# Mutating a minibinder against CcmA

The target was CcmA from Acidithrix, the ATP-binding export protein of cytochrome c biogenesis, and the binder was a helical minibinder of 94 residues.

Target sequence: MSLASETEAAYLIELDHIGIQVGGFPAVYGLTLRVEPGDLLLISGPNGAGKTTLFRAIAGLARINSGRGSVLGFDLYYPDRGLRSRIGLISHTSYLYEDLSVDQNLKITTKSLGLSPQRVESAKELLGLDRRLCQTSVSQLSAGQKKRVTLANLVIKNPPIWLLDEPHASLDSNGRSVVDMLILEAKKRGTAVLVSSHEGHGPLLGSGRSLTLVGGRFLPSPRDDKAAFDKEGSSIDSTWDPSA

Starting binder: NDFEKELAEDKKELKKLFKRFLKIIDDDDDDKEKKLSKLLKEVKEFEKKLDARLNKLAKNKKIDDEEREKYYEKIQDQIDKADNLYFIIEDLLD

Predicted structure:
Amino acid sequence: MSLASETEAAYLIELDHIGIQVGGFPAVYGLTLRVEPGDLLLISGPNGAGKTTLFRAIAGLARINSGRGSVLGFDLYYPDRGLRSRIGLISHTSYLYEDLSVDQNLKITTKSLGLSPQRVESAKELLGLDRRLCQTSVSQLSAGQKKRVTLANLVIKNPPIWLLDEPHASLDSNGRSVVDMLILEAKKRGTAVLVSSHEGHGPLLGSGRSLTLVGGRFLPSPRDDKAAFDKEGSSIDSTWDPSA
Amino acid sequence: NDFEKELAEDKKELKKLFKRFLKIIDDDDDDKEKKLSKLLKEVKEFEKKLDARLNKLAKNKKIDDEEREKYYEKIQDQIDKADNLYFIIEDLLD
């Protein structure tokens, strides 16, 4: 596997008219998307629009049924375990092991990736996971506390693509601000971040591209219909396909 | 109903598989690889059972699409967690 394509203006995510079926029903239908390092995509749409299904496919947890899809060079028709290890997925379905403590969950992440214990302690501090909470079974946590553990796993893993399905849900205003900070810092580091919400994106609006997903497809955006429009477009515009 | 009872049983079985994994890792006995290999096989058999439940659900004509989707999501959650355990064990045996 060559990493050169990732660093030479290759898209991290390249989807071309993909379709995805869930339980025999089309959840994503003819969807096209291109994502570069450092992109922030703010995906809006009602529940059931296909946001979670799209994220699962990008994460290698569901295969596409039609079209062409590539993520980090991996073919989405035949998703590979290597792709899953390169993706950070936060969803409403918790991937935490409910009958294990917070510490045990973080240990599984650390051991599976060979990471240092100090990385875990830094994440705990950032996400406000004190000693008592870390010894608590995940099944006893509130939704907001589970979200903070899931975010700690994401920070520990620090993958090149973040897929955040409703990351602000169940958090107070301080927690939502921490999520916004994590997203913007990841973007600065070159992480591609996709954020979905049915309620809106709040302070993140204006920091990334806004897309609306309805019926398994992105709606045309007024801003996406424009040819390259400002100074960044005028200097590099010839390399960007405005018809996309 | 029958789907709720099956889901509760599956959740309990998955918890047992994870508990065994952590015990094997914490004990770190001389036969750790043998125990992990056995657990890997059991996780795979559990996944096969869950796949069969998805097939049964897809063919059930007594429930509407909303109810079917609800149970699909719950069973798929179990499959995803089992897959994660499967790949972790596989990496440790490699």
């Amino acid at each position: 596997m060559s990493l050169a394509s990732e660093t030479e203006a290759a898209y991290l995510i390249e989807l071309d008219h993909i379709g995805i079926q869930v339980g025999g029903f089309p959840a994503v239908y003819g969807l096209t998307l291109r994502v570069e390092p450092g992109d922030l995509l703010l995906i809006s749409g009602p529940n059931g629009a296909g946001k979670t299904t799209l994220f699962r496919a990008i994460a290698g947890l569901a295969r596409i049924n039609s079209g062409r899809g590539s993520v980090l060079g991996f073919d989405l028709y035949y998703p590979d375990r290597g792709l899953r290890s390169r993706i950070g997925l936060i969803s409403h379905t918790s991937y935490l092991y409910e009958d294990l403590s917070v510490d045990q969950n973080l240990k599984i992440t650390t051991k599976s990736l060979g990471l240092s214990p100090q990385r875990v302690e830094s994440a705990k501090e950032l996400l406000g996971l004190d000693r008592r909470l870390c010894q608590t079974s995940v099944s006893q946590l509130s939704a907001g506390q589970k979200k903070r553990v899931t975010l700690a796993n994401l920070v520990i893993k620090n993958p090149p693509i973040w897929l955040l399905d409703e990351p602000h849900a169940s958090l107070d205003s301080n927690g939502r601000s921490v999520v916004d900070m994590l997203i913007l810092e990841a973007k600065k580091r070159g992480t591609a971040v996709l954020v979905s919400s049915h309620e809106g994106h709040g302070p993140l609006l204006g920091s990334g591209r806004s897309l609306t997903l309805v019926g398994g497809r992105f709606l045309p955006s007024p801003r996406d219909d424009k040819a390259a429009f400002d100074k960044e477009g005028s200097s590099i515009d010839s390399t960007w396909d405005p018809s996309a | 109903n029958d789907f709720e009872k099956e889901l509760a049983e599956d959740k309990k079985e998955l918890k047992k598989l994870f508990k065994r994994f952590l015990k094997i890792i914490d004990d770190d006995d001389d036969d750790k690889e043998k125990k992990l290999s056995k657990l890997l096989k059991e996780v795979k058999e559990f996944e096969k059972k869950l796949d069969a439940r998805l097939n049964k659900l897809a063919k059930n004509k007594k429930i509407d699409d909303e109810e079917r989707e609800k149970y699909y999501e719950k069973i798929q959650d179990q499959i995803d967690k089992a897959d994660n355990l499967y790949f972790i064990i596989e990496d440790l045996l490699d």

The site centred on a target loop running from T93 to L100, the helix following it, and the arginines R56 and R81. From binder helix 1, K15, F18 and L22 lay against target D99, Y97 and L100, respectively, while D26 paired with target K107. From helix 3, D80 formed a salt bridge with target R56, N84 hydrogen-bonded to target Y97, and F87 rested on target R81.

All structures and binding outcomes here were predicted, not measured. Each variant was built from and compared with the reference, meaning the best design so far.

## 1. L22Q

The predicted verdict on L22Q was an impaired binder. In helix 1, L22 had nestled against target L100 and Q104, whereas the glutamine variant could not be placed reliably. A polar amide was probably a poor substitute beside the target's leucine. The starting design remained the reference.

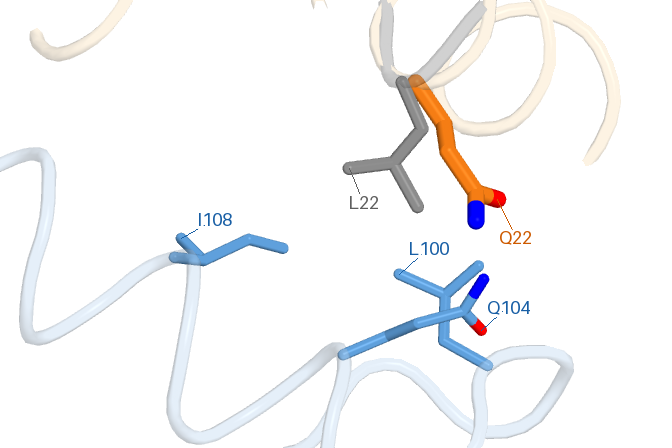
L22Q is overlaid on the earlier pose near target L100, Q104 and I108, with the old side chain gray, the new one orange and target residues blue. Throughout, dashed lines are the polar contacts of just the one model drawn; some don't hold up in repeat predictions, and the text doesn't count them.

## 2. L22K and K81L

Binding of the L22K and K81L variant was computed to be weaker than that of the reference, and both mutations were dropped. L22K put a charge at a hydrophobic contact. K81L removed a helix 3 lysine that had hydrogen-bonded to the backbone of target S94 and leaned on Y95. No dependable binding arrangement emerged, and either change could have been responsible.

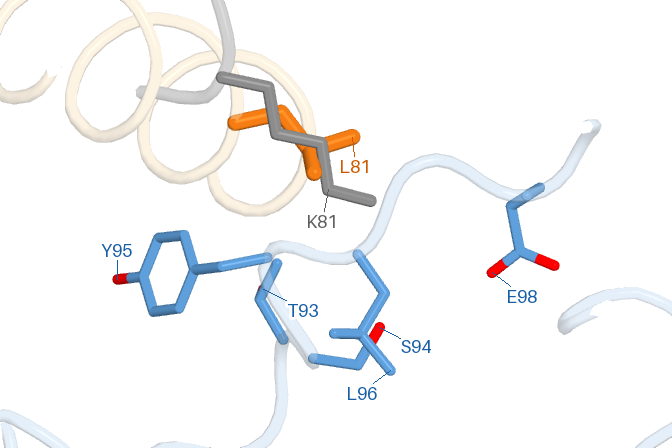
K81L is shown with target T93, S94, Y95, L96 and E98.

## 3. K15E and Y72F

After K15E and Y72F, the binder was expected to bind about as before, so the reference stood. In helix 1, E15 still touched target D99, although it now brought like charges together. In helix 3, F72 met target G23 just as tyrosine had, suggesting that this contact did not need the hydroxyl. Any cost of the repulsion was apparently small or offset.

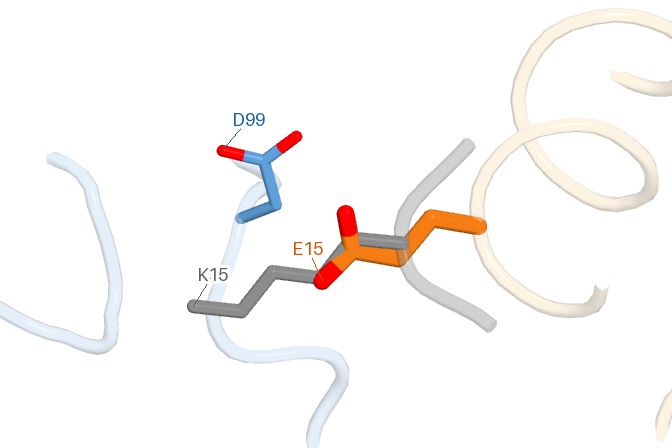
K15E is shown beside target D99.

## 4. Q76E and Y86H

What Q76E and Y86H did was boost predicted binding. Both sat in helix 3. Q76 had already touched target R56, and the similarly sized glutamate kept that contact while adding a salt bridge. Y86 had lacked a stable partner, whereas H86 lay against target R81 and hydrogen-bonded to it. Binder D80 also reached target L61.

Both new side chains engaged arginines, so neither could take sole credit. This variant became the reference.

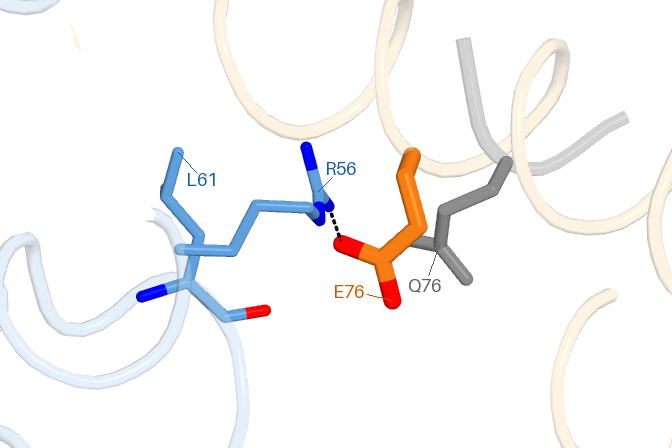
Q76E is shown with target R56 and L61.

## 5. N84L, I88Q and E90Q

For N84L, I88Q and E90Q, all in helix 3, the computed verdict was impaired binding. Leucine could not reproduce the hydrogen bond from N84 to target Y97 and only grazed Y95 and Y97. Q88 kept the isoleucine's contact with target S112 and added I108, while position 90 stayed out of the interface.

Binder H86 lost target R81, although D51 gained a salt bridge to it and D80 hydrogen-bonded to target Y95. The missing Y97 bond was a plausible cost, but it was not isolated. None of the mutations was kept.

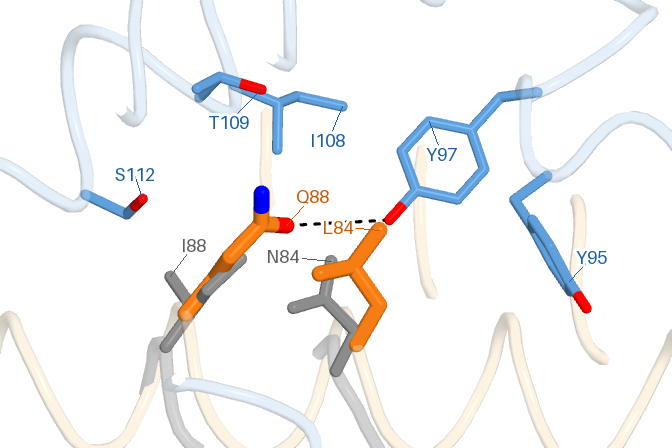
I88Q and N84L are shown with target Y95, Y97, I108 and S112.

## 6. L85S

The L85S variant was modelled as binding more weakly than the reference and was discarded. L85, in helix 3, had made no persistent target contact, yet with serine the binder found no convincing placement. Direct contacts did not explain this. The leucine may have supported the binder's fold, since serine is less hydrophobic and less favorable in helices.

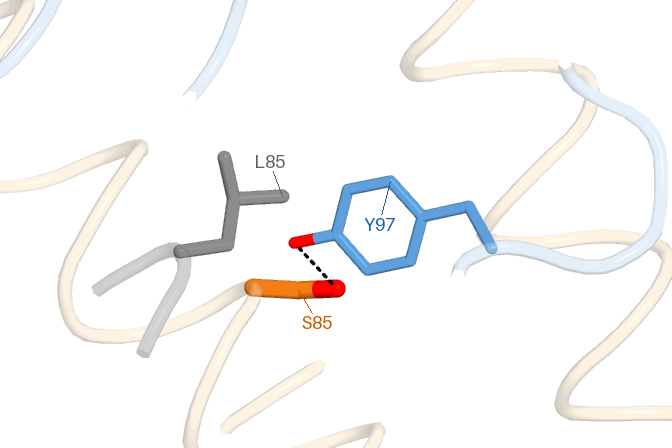
L85S is shown near target Y97.

## 7. I88Q

After I88Q alone, the binder was expected to bind more loosely, and the reference stayed. I88 had rested against target S112, but glutamine only brushed Y97, I108 and S112. Along helix 3, N84 lost its hydrogen bond to target Y97, D80 lost target L61, and F87 lost target G82. In this background, the mutation seemed to disturb the seating of the helix.

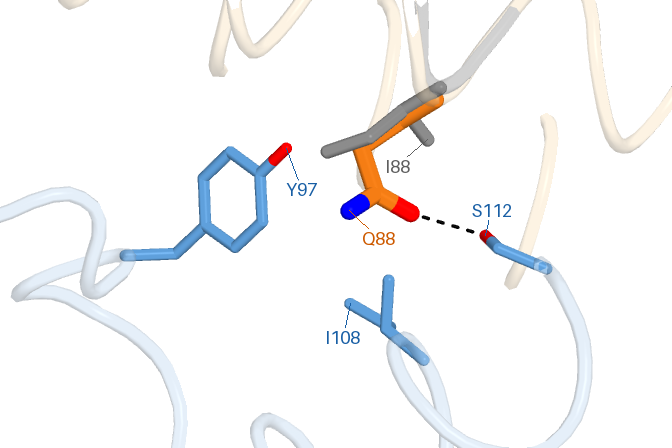
I88Q is shown with target Y97, I108 and S112, with the old binder overlaid on the new pose.

## 8. E73D and I88Q

Together, E73D and I88Q reduced predicted binding and were set aside. Position 73, in helix 3, had no lasting target contact with either acid. Q88 now touched target I108 and hydrogen-bonded to S112. In helix 1, however, K19 shifted from target L100 to D99, L22 lost target Q104, and I25 lost target K111. The new hydrogen bond apparently did not make up for the losses elsewhere.

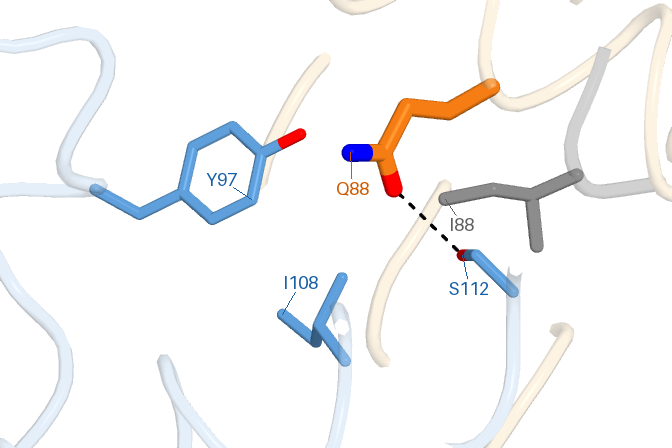
I88Q is shown among target Y97, I108 and S112.

## 9. F18H

The prediction for F18H was an impaired binder, so the mutation was not kept. F18 had reached from helix 1 to target Y97 and I108, and with histidine the binder's position became uncertain. Histidine retains an aromatic ring but is much more polar, which probably suited this hydrophobic patch poorly.

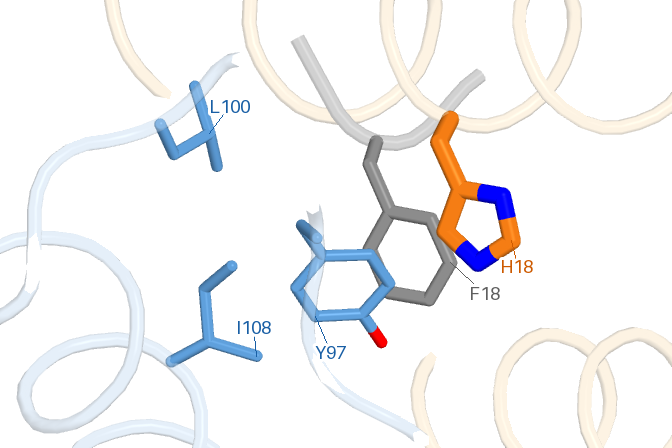
F18H is shown with target Y97, L100 and I108.

## 10. E47K

Computed binding of the E47K variant was about on par with that of the reference, which was retained. The charge reversal in helix 2 removed a salt bridge to target R81 and left K47 without a regular partner. Binder E76 and D80 switched their salt bridges from target R56 to R81, and D80 left target L61. Having other acids available for R81 may have cushioned the change.

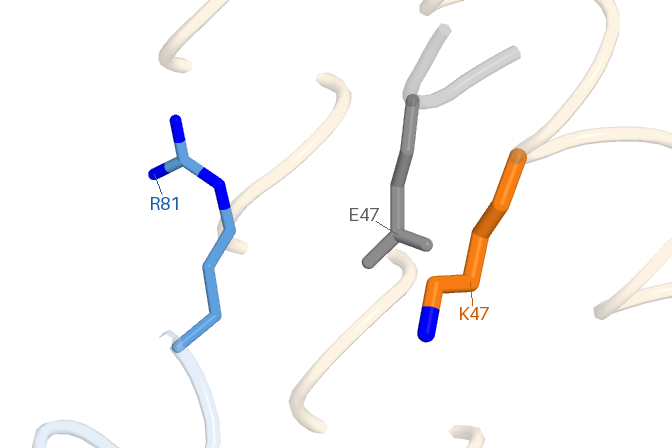
E47K is shown near target R81.

## 11. I88G

After I88G, the binder was predicted to hold the target more loosely, and the variant was dropped. With no side chain, G88 kept little of the contact with target S112. Hydrogen bonds from binder N84 to target Y97 and from binder H86 to target R81 disappeared, although binder K81 gained target L96. Glycine may have both left a gap and made helix 3 more flexible.

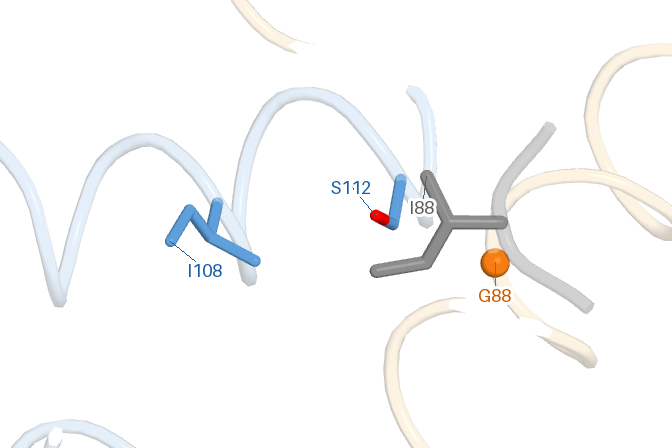
I88G is shown with target I108 and S112.

## 12. I25L and D83I

What I25L and D83I did was leave predicted binding roughly as it was, so neither was adopted here. In helix 1, L25 only skimmed target K111, which I25 had contacted more fully. In helix 3, I83 stayed against target R81 and R84 but gave up the aspartate's salt bridges to them.

Other binder acids stepped in: D51 paired with target R81, and D80 moved from target R56 to R84. Binder H86 lost target R81. Gains and losses may have cancelled.

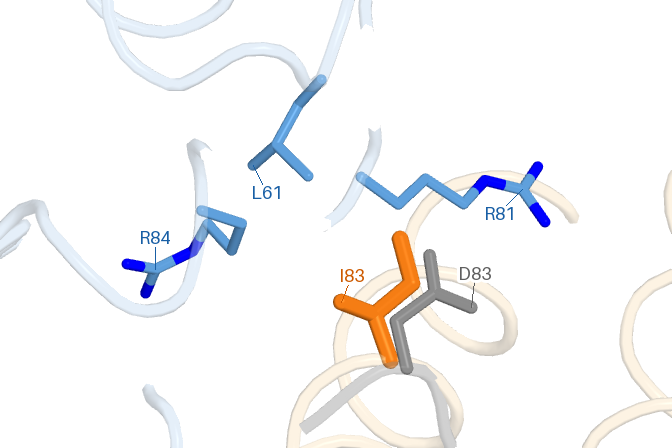
D83I is shown with target L61, R81 and R84.

## 13. F21D, D77F and L92M

The modelled verdict on F21D, D77F and L92M was impaired binding, and the reference was unchanged. In helix 3, F77 spread across target T93, S94 and Y95, where aspartate had scarcely reached T93. Position 92 traded a glancing contact with target K111 for one with S112, and binder I88 gained target I108.

These contacts did not explain the decline. Position 21 had no consistent target contact before or after, but replacing its phenylalanine with an acid may have destabilized helix 1 or its fit within the binder.

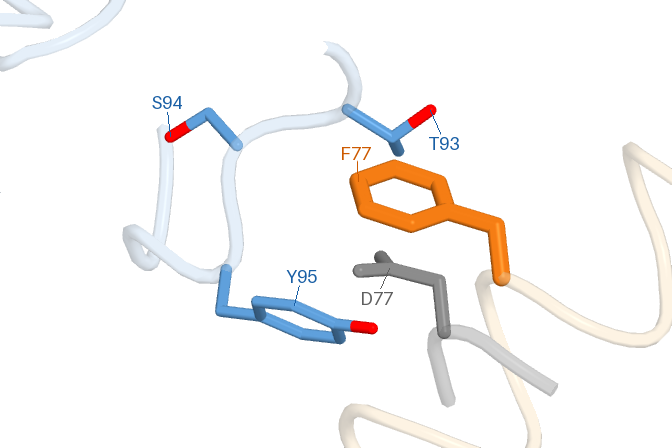
D77F is shown beside target T93, S94 and Y95.

## 14. F18V, K19R and I88Q

Binding of the F18V, K19R and I88Q variant was predicted to be far stronger than that of the reference. V18, smaller but still hydrophobic, kept target Y97 and exchanged I108 for L100. K19 had touched target L100, whereas R19 formed a salt bridge with D99. Q88 kept target S112 and hydrogen-bonded to Y97.

Around them, binder F21 reached target I108, the backbone of binder L85 hydrogen-bonded to target Y97, and F87 met target R84. Binder D80 lost target L61, and K81 lost its contact with target Y97 and its bond to the L96 backbone.

I88Q alone had lowered predicted binding, so its effect may have depended on its neighbors. Perhaps valine made room for target Y97 to settle against helix 3, although no mutation could be credited separately. All three entered the new reference.

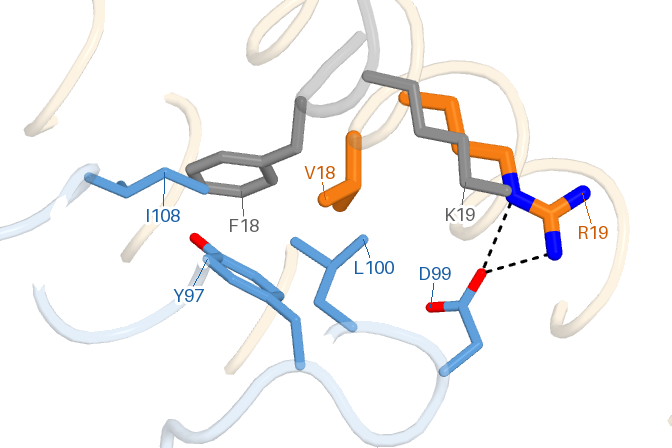
F18V and K19R are shown with target Y97, D99, L100 and I108.

## 15. D83I

After D83I alone, the binder was expected to bind tighter, and this variant became the reference. Isoleucine again replaced salt bridges to target R81 and R84 with close side-chain contact, while binder D51 paired with R81. Binder F87 shifted from target R84 to G82, and H86 no longer lay against target R81.

Arginine offers a hydrocarbon stem as well as a charged tip, so a hydrophobic neighbor may suit it when another acid satisfies the charge. In variant 12, I25L or the different background could have masked this benefit.

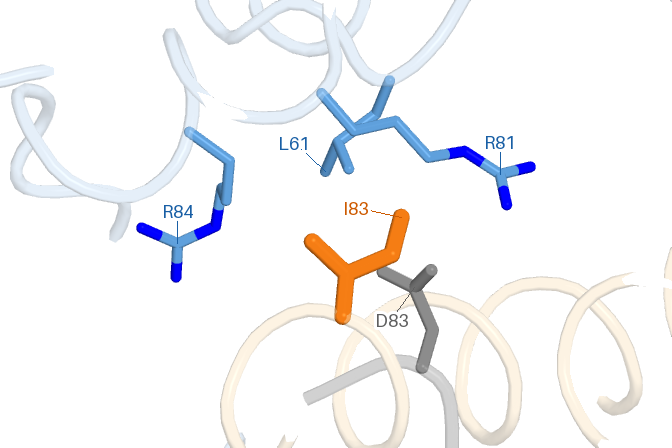
D83I is shown among target L61, R81 and R84.

## 16. K15M

K15M left computed binding essentially as it was and was not carried forward. Methionine gave up the lysine's salt bridge to target D99 but stayed in contact with that residue and also reached Y97 and L100. The added nonpolar contact plausibly balanced the lost charge pair.

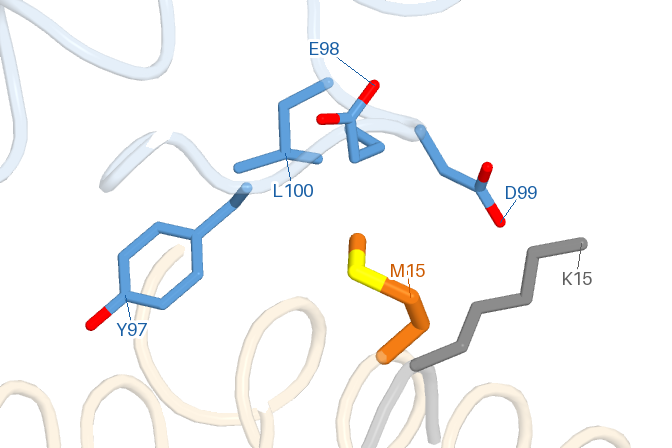
K15M is shown with target Y97, E98, D99 and L100.

## The final design

The best design was variant 15, which carried F18V, K19R, Q76E, D83I, Y86H and I88Q. It was predicted to bind far better than the start, with a confidently modelled interface.

Final binder: NDFEKELAEDKKELKKLVRRFLKIIDDDDDDKEKKLSKLLKEVKEFEKKLDARLNKLAKNKKIDDEEREKYYEKIEDQIDKAINLHFQIEDLLD

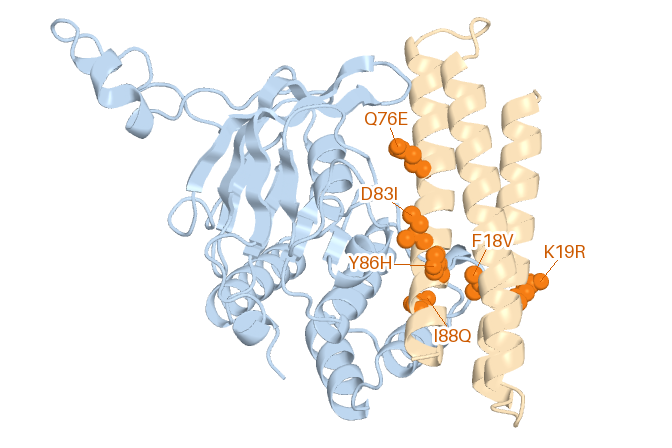
The final complex is shown with the target pale blue, the binder pale orange and the side chains that differ from the start as orange spheres.

## What this target wants from a binder

The predictions favored hydrophobic side chains on helix 1, with V18, F21 and L22 covering target Y97, L100 and I108. Charged residues bordered this patch: binder K15 and R19 paired with target D99, and binder D26 with target K107. Position 15 tolerated other chemistry.

On helix 3, they favored hydrogen bonds to target Y97 from N84, Q88 and the L85 backbone. Glutamine at 88 was favored only alongside V18 and R19, and otherwise isoleucine fared better. The target's arginines were best met by a mixture: binder E76 and D80 as acids for R56, binder E47 and D51 as acids for R81, and hydrophobic I83 and F87 against the helix bearing R81.

The changes to avoid were polar or charged replacements at binder positions 18 and 22, serine at 85 and glycine at 88. Aspartate at 21 and leucine at 81 or 84 were also suspect, though they were tested only in combination with other mutations.